Interviewer: What is the target, and where is the antibody meant to sit?

Designer: It is a putative endoribonuclease L-PSP from Bacillota. The modelled site consists almost entirely of loops.

Interviewer: The target sequence is: MSIQRIISDKLPKAVGPYSHASYVNGWLYASGQLPIDPVSGNMPATIGDQTHQVFANLKALLAEKGMTFDHVVKTTVFLNDISDFATVNGVYGQYFSQEHYPARSAFQVGKLPLNAGIEIELVAYKEEA

The starting Fv, with its heavy (HC) and light (LC) chains, is: VH: QVQLQESGPGLVKPSETLSLTCTVSGFSLKKYNVHWVRQAPGKGLEWLGVIYAEGDTHYNTPFTSRLTISVDTSKNQFSLKLSSVTAADTAVYYCARLPLLYDSHWGQGTLVTVSS VL: EIVLTQSPDFQSVTPKEKVTITCRASQSVFIFLHWYQQKPDQSPKLLIKHASELESGIPSRFSGSGSGTDFTLTINSLEAEDAATYYCQQINSLPYTFGQGTKLEIK

Predicted complex (target, then binder):
Amino acid sequence: MSIQRIISDKLPKAVGPYSHASYVNGWLYASGQLPIDPVSGNMPATIGDQTHQVFANLKALLAEKGMTFDHVVKTTVFLNDISDFATVNGVYGQYFSQEHYPARSAFQVGKLPLNAGIEIELVAYKEEA
Amino acid sequence: QVQLQESGPGLVKPSETLSLTCTVSGFSLKKYNVHWVRQAPGKGLEWLGVIYAEGDTHYNTPFTSRLTISVDTSKNQFSLKLSSVTAADTAVYYCARLPLLYDSHWGQGTLVTVSS
Amino acid sequence: EIVLTQSPDFQSVTPKEKVTITCRASQSVFIFLHWYQQKPDQSPKLLIKHASELESGIPSRFSGSGSGTDFTLTINSLEAEDAATYYCQQINSLPYTFGQGTKLEIK
């Protein structure tokens, strides 16, 4: 059994010693995604639009292994400012079905890179054929 | 090929509005944030503001009451308006696509002189 | 607002010498600092992004280092065409800010 390191050209270029995800035996461990558009290299202005961008990046990453948000087991939501939680939560809920909400941790950090308002990492599982 | 080109009057009278246009090619203003930067003669670079691909703006603090940046995506143009100008607003004005991760691209700059 | 202070403001240098320019940020910008070169009557040209990443097409005699608040641009074996003004820029937080500039002249 070997760990596959995933580097995707559909995600923002990695600026450091990490892969976009690790995959083993149906389990995908995603690196935290910043709200950067992989084509333009820009970050949206508002926390709501940033959250949508993070999910667009997570969607592209999951798709590398044929996964959707229904395969997500756990998310961790890093916030630059906890007062944004209600707005983030409203957008977040749009990406999951109520019957399949993943486990979640959400909390404020000291500072995110590029003064981003949000970063999300996830773990996903899909049974292999 | 990414290009940005400033255009507008080179002379503006004090107390009037400085108005410039940046015409872009090689990319869509619906997808990229774009910026204005200026440089007074013999002085350093001063960031003025950004208009986001989504249409939001952020202006440098000294300019919040006088500066407007807007976009016309159908013409591939974005603009700068600076009201109530004085001699201190005499500068070369650059439009730019400034990177967070990727390429930077600058226009050639256009000199605007504020004079009676 | 993050203030960037460059040193020196001006330096006159003999060709082939090593030049060091510093930029100090008033608060941490992590690695999100760029270096630009500007020649008279030209727009700024990106040399170094993210503190240390050399931009494509820039000669290898240019290098950058630092993180947090203290950053350095180094020119090894200065060439005559390197006579220019050099600016640091932080892109960590809006408003984006530039250092006041360092003018290099060649003797």
């Amino acid at each position: 059994m070997s760990i596959q390191r995933i580097i995707s050209d559909k995600l923002p270029k990695a600026v450091g010693p990490y892969s976009h995800a690790s995959y083993v035996n149906g389990w995908l461990y995603a690196s935290g995604q910043l709200p950067i558009d992989p084509v333009s290299g820009n970050m949206p202005a508002t926390i709501g639009d940033q959250t949508h961008q993070v999910f667009a990046n997570l969607k592209a990453l999951l798709a590398e292994k044929g996964m959707t948000f229904d395969h997500v087991v756990k998310t961790t939501v890093f916030l630059n400012d906890i007062s944004d939680f209600a707005t983030v939560n409203g957008v977040y809920g749009q990406y999951f079905s109520q019957e399949h909400y993943p486990a979640r941790s959400a909390f404020q950090v000291g500072k995110l890179p590029l003064n981003a308002g949000i970063e999300i990492e996830l773990v996903a599982y899909k049974e292999e054929a | 090929q990414v290009q940005l080109q400033e255009s507008g009057p080179g002379l503006v009278k004090p107390s009037e509005t400085l108005s410039l246009t940046c015409t872009v090619s090689g990319f869509s203003l619906k997808k990229y944030n774009v910026h204005w930067v200026r440089q007074a003669p013999g002085k350093g670079l001063e960031w003025l503001g950004v208009i986001y691909a989504e249409g939001d703006t952020h202006y440098n603090t000294p300019f919040t009451s006088r500066l407007t940046i807007s976009v016309d995506t159908s013409k591939n143009q974005f603009s700068l308006k600076l009201s109530s100008v004085t001699a201190a607003d005499t500068a070369v004005y650059y439009c730019a696509r400034l990177p967070l991760l990727y390429d930077s691209h600058w226009g050639q700059g256009t000199l605007v002189t504020v004079s009676s | 607002e993050i203030v960037l202070t460059q040193s020196p403001d001006f330096q006159s240098v003999t060709p082939k010498e090593k030049v060091t320019i510093t930029c100090r940020a008033s608060q941490s910008v992590f690695i999100f600092l760029h270096w630009y070169q500007q020649k008279p009557d030209q727009s700024p040209k990106l040399l170094i992004k993210h503190a240390s990443e050399l931009e494509s097409g820039i000669p290898s005699r240019f290098s950058g280092s630092g993180s947090g608040t203290d950053f350095t641009l180094t020119i090894n074996s200065l060439e005559a065409e390197d006579a220019a003004t050099y600016y640091c820029q932080q892109i960590n937080s809006l408003p984006y800010t530039f250092g006041q500039g360092t003018k290099l002249e060649i003797k």

How should we read the results?

Designer: The structures and every shift in binding are computed, with no measurement to confirm them. Numbering is sequential along each chain. Each variant is compared with the reference, meaning the best design so far.

Interviewer: What does HC Glu54Met do?

Designer: It is predicted to be neutral, so the start remains the reference. The glutamate rests against target Pro44, near the like charge of Asp49. Methionine removes that charge but only grazes Asp49 and leaves Pro44, so gain and loss may cancel.

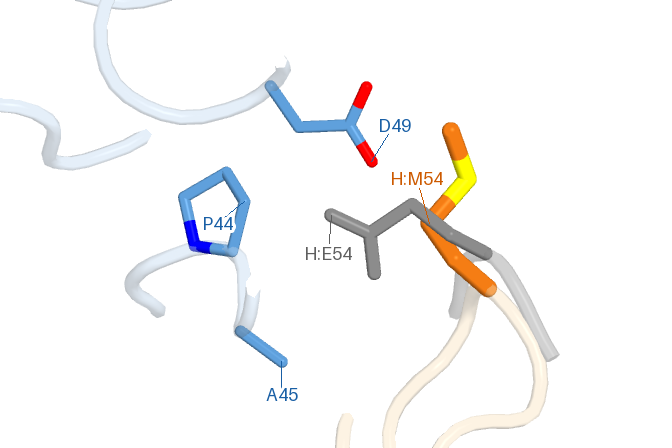
HC Glu54Met near target Pro44, Ala45 and Asp49, with the old side chain gray, the new one orange and target residues blue. Here and below, any dashes link polar atoms that lie close in one sampled model; a bond that most other predictions lack is treated as absent in the text.

Interviewer: And HC Tyr52Gly?

Designer: It ranks far lower. The tyrosine lies against target Pro44 and Ala45, and aromatic rings generally pair well with proline. The variant cannot be placed reliably, but glycine presumably leaves that surface uncovered.

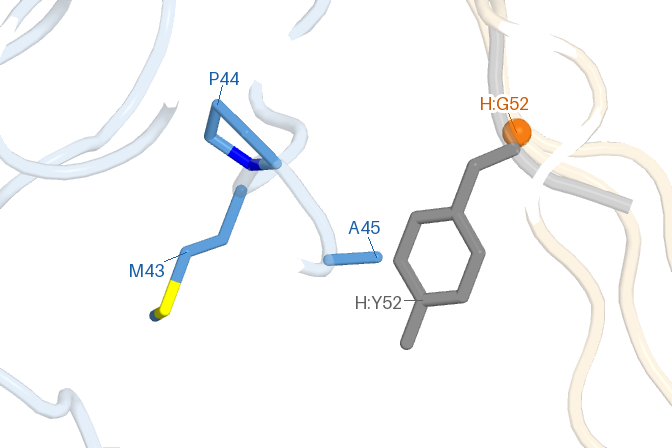
HC Tyr52Gly, laid onto the earlier design's pose, with target Met43, Pro44 and Ala45.

Interviewer: How does HC Tyr102Trp fare?

Designer: Computed binding goes down. Tyrosine hydrogen-bonds to the backbone of target Pro38 and contacts Ser40 and Gly41. Tryptophan spreads across Pro38 through Gly41 and bonds to the Val39 and Ser40 backbone instead. The original bond's geometry may matter more than wider coverage.

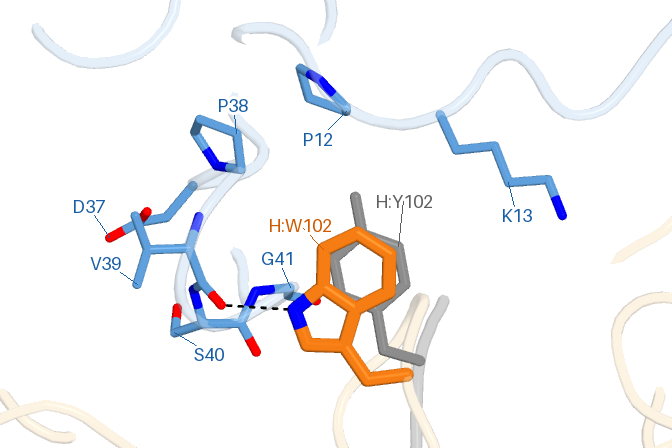
HC Tyr102Trp with target Pro12, Lys13 and Asp37 through Gly41.

Interviewer: What about HC Asn33Val?

Designer: It is predicted to be strongly deleterious. The asparagine sits against target Asn42, and with valine no dependable arrangement emerges. A branched, nonpolar side chain is probably a poor partner for that amide.

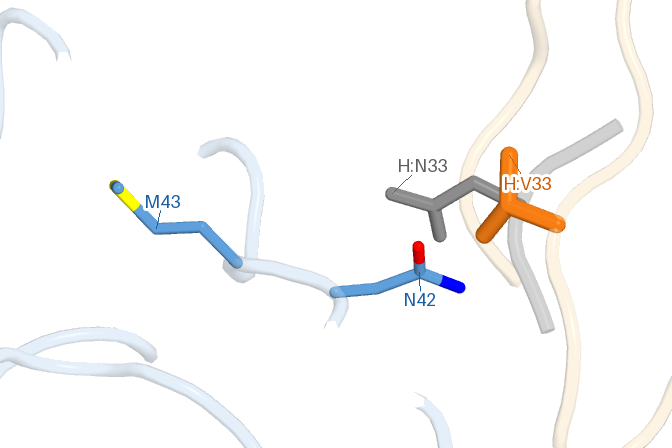
HC Asn33Val, laid onto the earlier design's pose, with target Asn42 and Met43.

Interviewer: And HC Leu100Trp?

Designer: It underperforms badly in silico. Leucine meets target Met43 and Leu114, a hydrophobic patch formed by separate loops. The variant's placement is uncertain, though a large, rigid ring may simply not fit there.

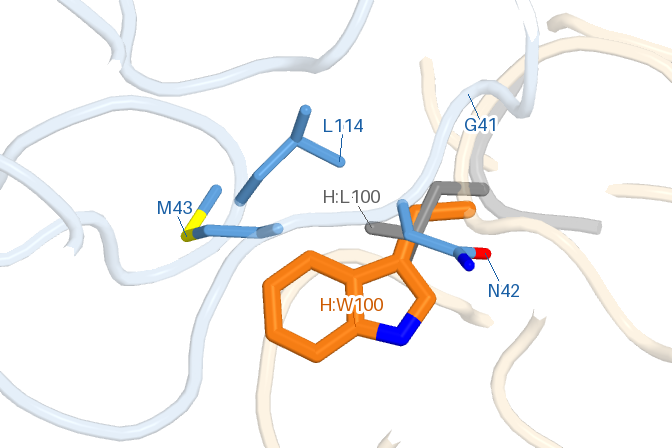
HC Leu100Trp with target Gly41, Asn42, Met43 and Leu114.

Interviewer: What happens with HC Leu98Tyr/Tyr102Trp?

Designer: The pair ranks far lower, and the start is still the reference. HC Leu98 has no consistent target contact, while HC Tyr102 holds the target's Pro38 loop. There is no trustworthy model of the new contacts. Tryptophan is unfavorable alone, and the added tyrosine may crowd the antibody loop further.

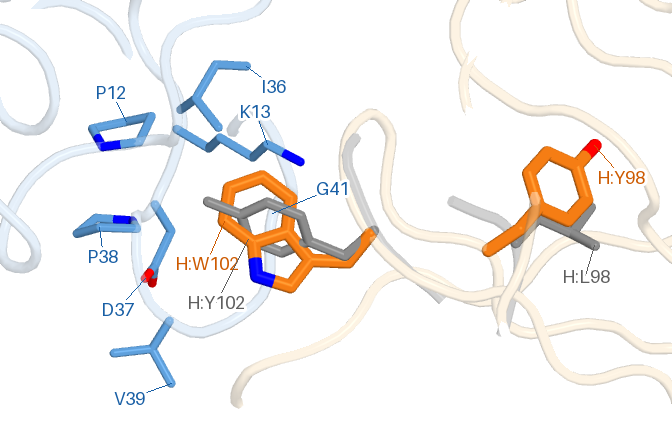
HC Leu98Tyr/Tyr102Trp with target Pro12, Lys13, Ile36 through Val39 and Gly41.

Interviewer: How about LC Tyr96Trp?

Designer: It is predicted to be beneficial and becomes the reference. Neither residue steadily touches the target, but HC Pro99 now reaches target Gly41. This light-chain position commonly lies where the two antibody chains meet, so the larger ring may act indirectly by repositioning the third HC loop.

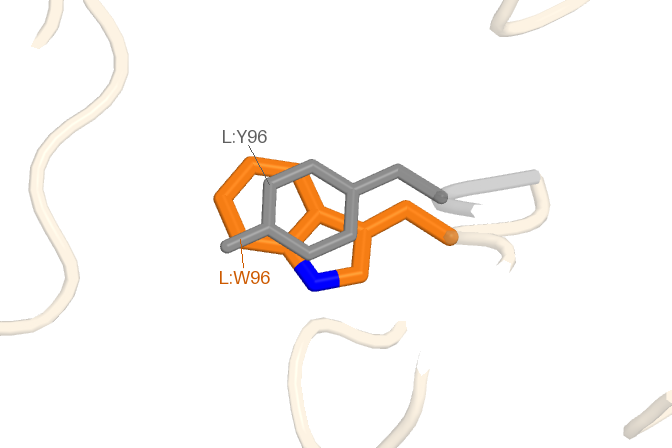
LC Tyr96Trp, with no target residue close enough to be drawn.

Interviewer: On that background, what does HC Tyr32Met do?

Designer: Computed binding drops sharply. Tyrosine leans on target Ser40, whereas methionine finds no lasting contact. A flat ring probably covers this loop better than a flexible chain.

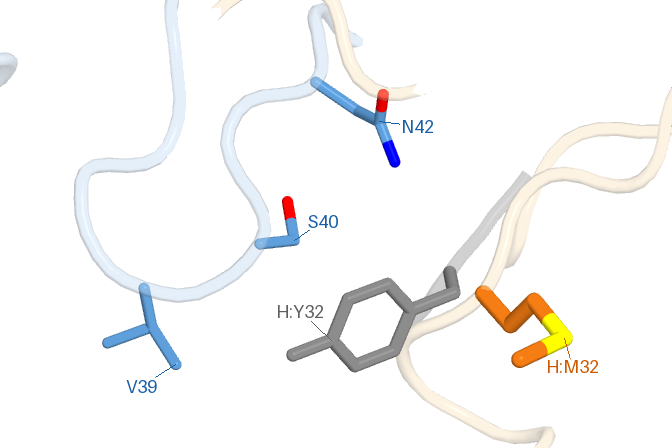
HC Tyr32Met with target Val39, Ser40 and Asn42.

Interviewer: And HC Tyr102Trp, now alongside LC Trp96?

Designer: Here it is predicted to be severely damaging. Again the backbone bond to target Pro38 gives way to bonds with Val39 and Ser40. The ring also reaches target Lys13, while HC Leu101 loses target Pro12, suggesting that the extra bulk displaces its neighbor.

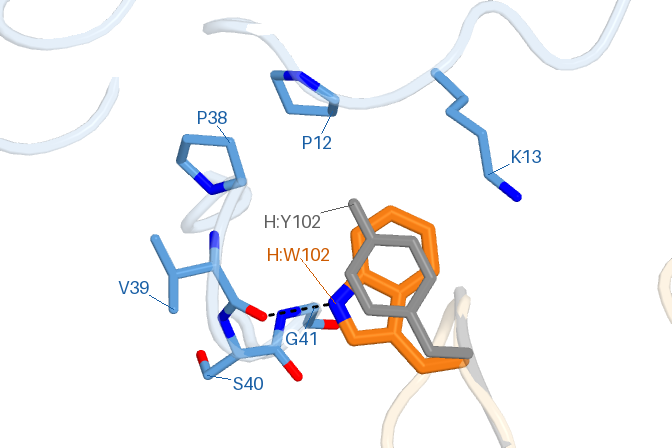
HC Tyr102Trp with target Pro12, Lys13 and Pro38 through Gly41.

Interviewer: What about HC Pro99Ser?

Designer: It ranks higher and joins LC Trp96 in the reference. Proline merely rests against target Gly41, while serine hydrogen-bonds to the backbone of Ser40 and Gly41. Exposed loop backbone offers polar partners, and proline cannot donate a hydrogen bond, which plausibly explains the gain. HC Leu101 also gains contact with target Gly41, although LC Lys49 comes near the like charge of target Lys13.

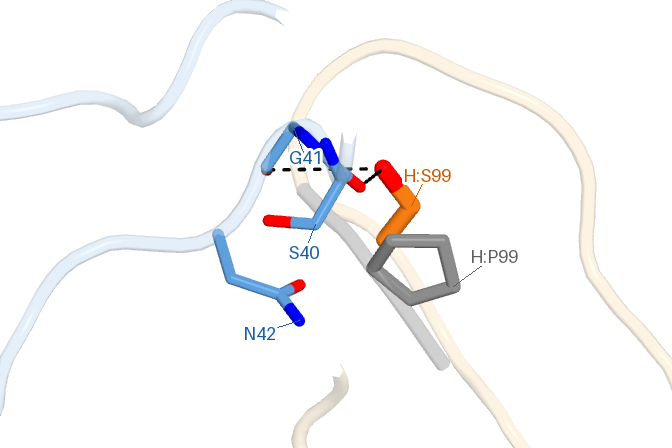
HC Pro99Ser with target Ser40, Gly41 and Asn42.

Interviewer: How does LC Phe32Pro fare?

Designer: It underperforms by a wide margin in silico. Phenylalanine covers target Pro113 and Leu114, and proline keeps only Leu114. Elsewhere, HC Leu101 trades packing against target Gly41 for a backbone bond, LC Ser93 meets target Asn115, and the two lysines separate. Apparently none of this offsets losing the aromatic ring, and proline may also distort its loop.

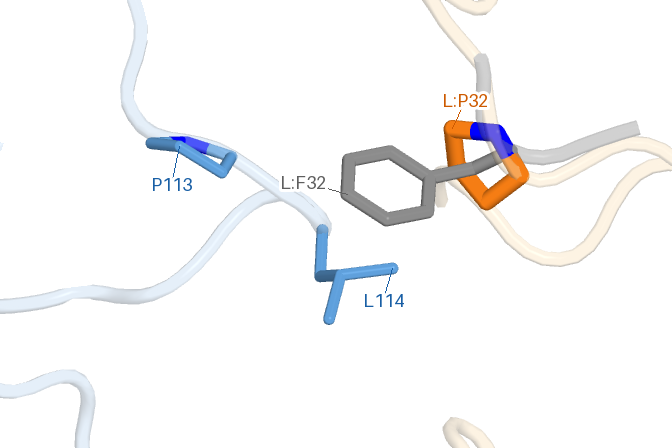
LC Phe32Pro with target Pro113 and Leu114.

Interviewer: And HC Glu54Thr/LC Asn92Leu?

Designer: Together they are predicted to be highly deleterious. In the reference, the glutamate touches target Pro44 and bonds to the Ala45 backbone, still near Asp49. The asparagine bonds to the backbone of target Leu114, and its own backbone pairs with that of Asn115. The variant cannot be positioned with confidence. Lost hydrogen bonds are a plausible cause, but neither substitution can be singled out.

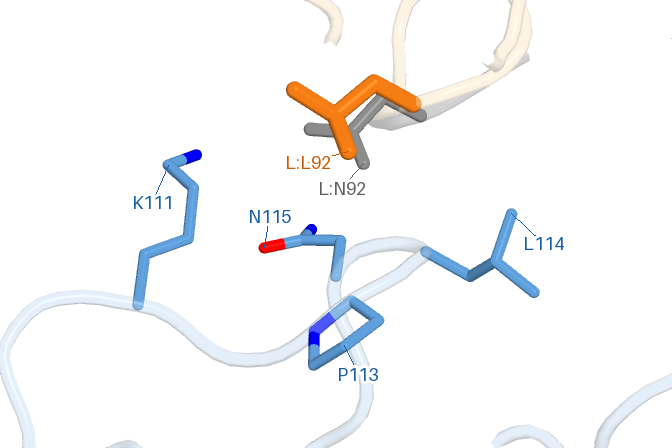
LC Asn92Leu with target Lys111, Pro113, Leu114 and Asn115.

Interviewer: What happens with LC Phe30Met/Asn92Asp?

Designer: Computed binding goes up, and both enter the reference. Methionine keeps the phenylalanine's contact with target Pro113 but gives up Lys111. Aspartate forms a salt bridge with that lysine, losing the bond to Leu114 while retaining the backbone pairing with Asn115. HC Lys31 also gains contact with target Val39, and HC Asn33 bonds to the target's Met43 backbone. The charge pairing is an attractive explanation, but the credit belongs to the pair.

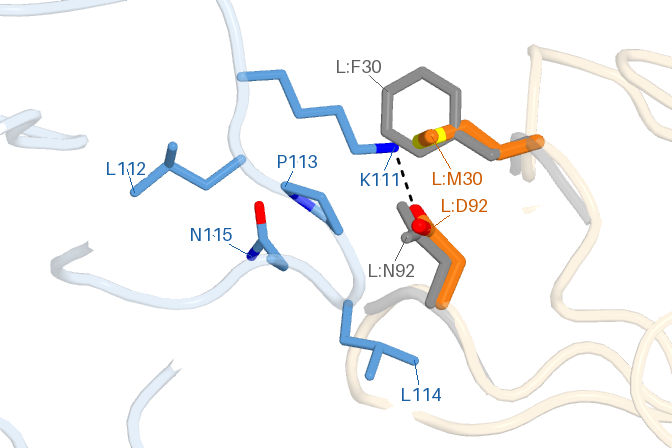
LC Phe30Met/Asn92Asp with target Lys111 through Asn115.

Interviewer: What about LC Ser93Gln?

Designer: It is predicted to be tolerated, with no clear gain, so serine stays. Either residue only brushes target Lys111 and Asn115. LC Asp92 gains a bond to the target's Leu114 backbone, while HC Lys31 loses its salt bridge with target Asp37 and its contact with Val39, perhaps an even exchange.

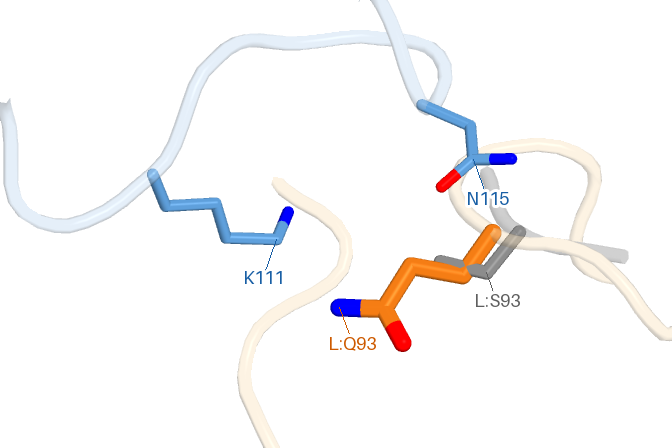
LC Ser93Gln with target Lys111 and Asn115.

Interviewer: Which design ranks highest overall?

Designer: The one carrying HC Pro99Ser and LC Phe30Met/Asn92Asp/Tyr96Trp. It far outperforms the start in silico, and its interface is confidently predicted.

Its sequence is: VH: QVQLQESGPGLVKPSETLSLTCTVSGFSLKKYNVHWVRQAPGKGLEWLGVIYAEGDTHYNTPFTSRLTISVDTSKNQFSLKLSSVTAADTAVYYCARLSLLYDSHWGQGTLVTVSS VL: EIVLTQSPDFQSVTPKEKVTITCRASQSVMIFLHWYQQKPDQSPKLLIKHASELESGIPSRFSGSGSGTDFTLTINSLEAEDAATYYCQQIDSLPWTFGQGTKLEIK

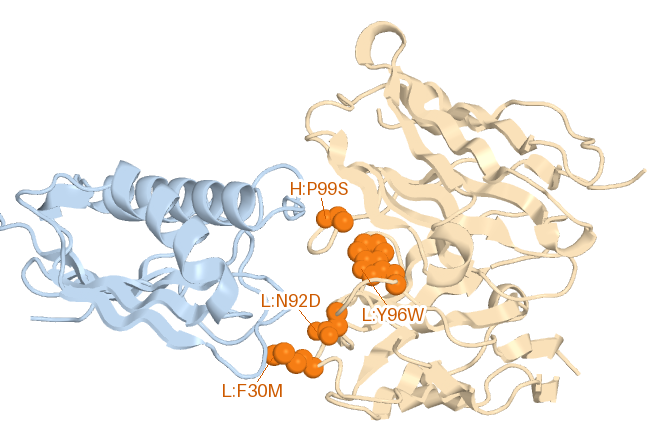
The whole final complex, with the target pale blue, the binder pale orange and side chains that differ from the start as orange spheres.

Interviewer: So what does this target want from a binder?

Designer: Along target Pro38 to Met43, the predictions favor hydrogen bonds to backbone, supplied by HC Ser99, Tyr102 and Asn33. They favor aromatic rings at HC Tyr32 against target Ser40, HC Tyr52 against target Pro44, and LC Phe32 against target Pro113, with the aliphatic HC Leu100 bridging target Met43 and Leu114. LC Trp96 seems to help indirectly. Acidic residues meet the target's lysines: LC Glu53 pairs with Lys13, and LC Asp92, favored together with LC Met30, pairs with Lys111.

HC 54 accepts methionine and LC 93 accepts glutamine, without benefit. The predictions argue against removing the rings at HC 32, HC 52 or LC 32, putting valine at HC 33, or enlarging HC 100 or 102 to tryptophan, even where the larger residue touches more of the target.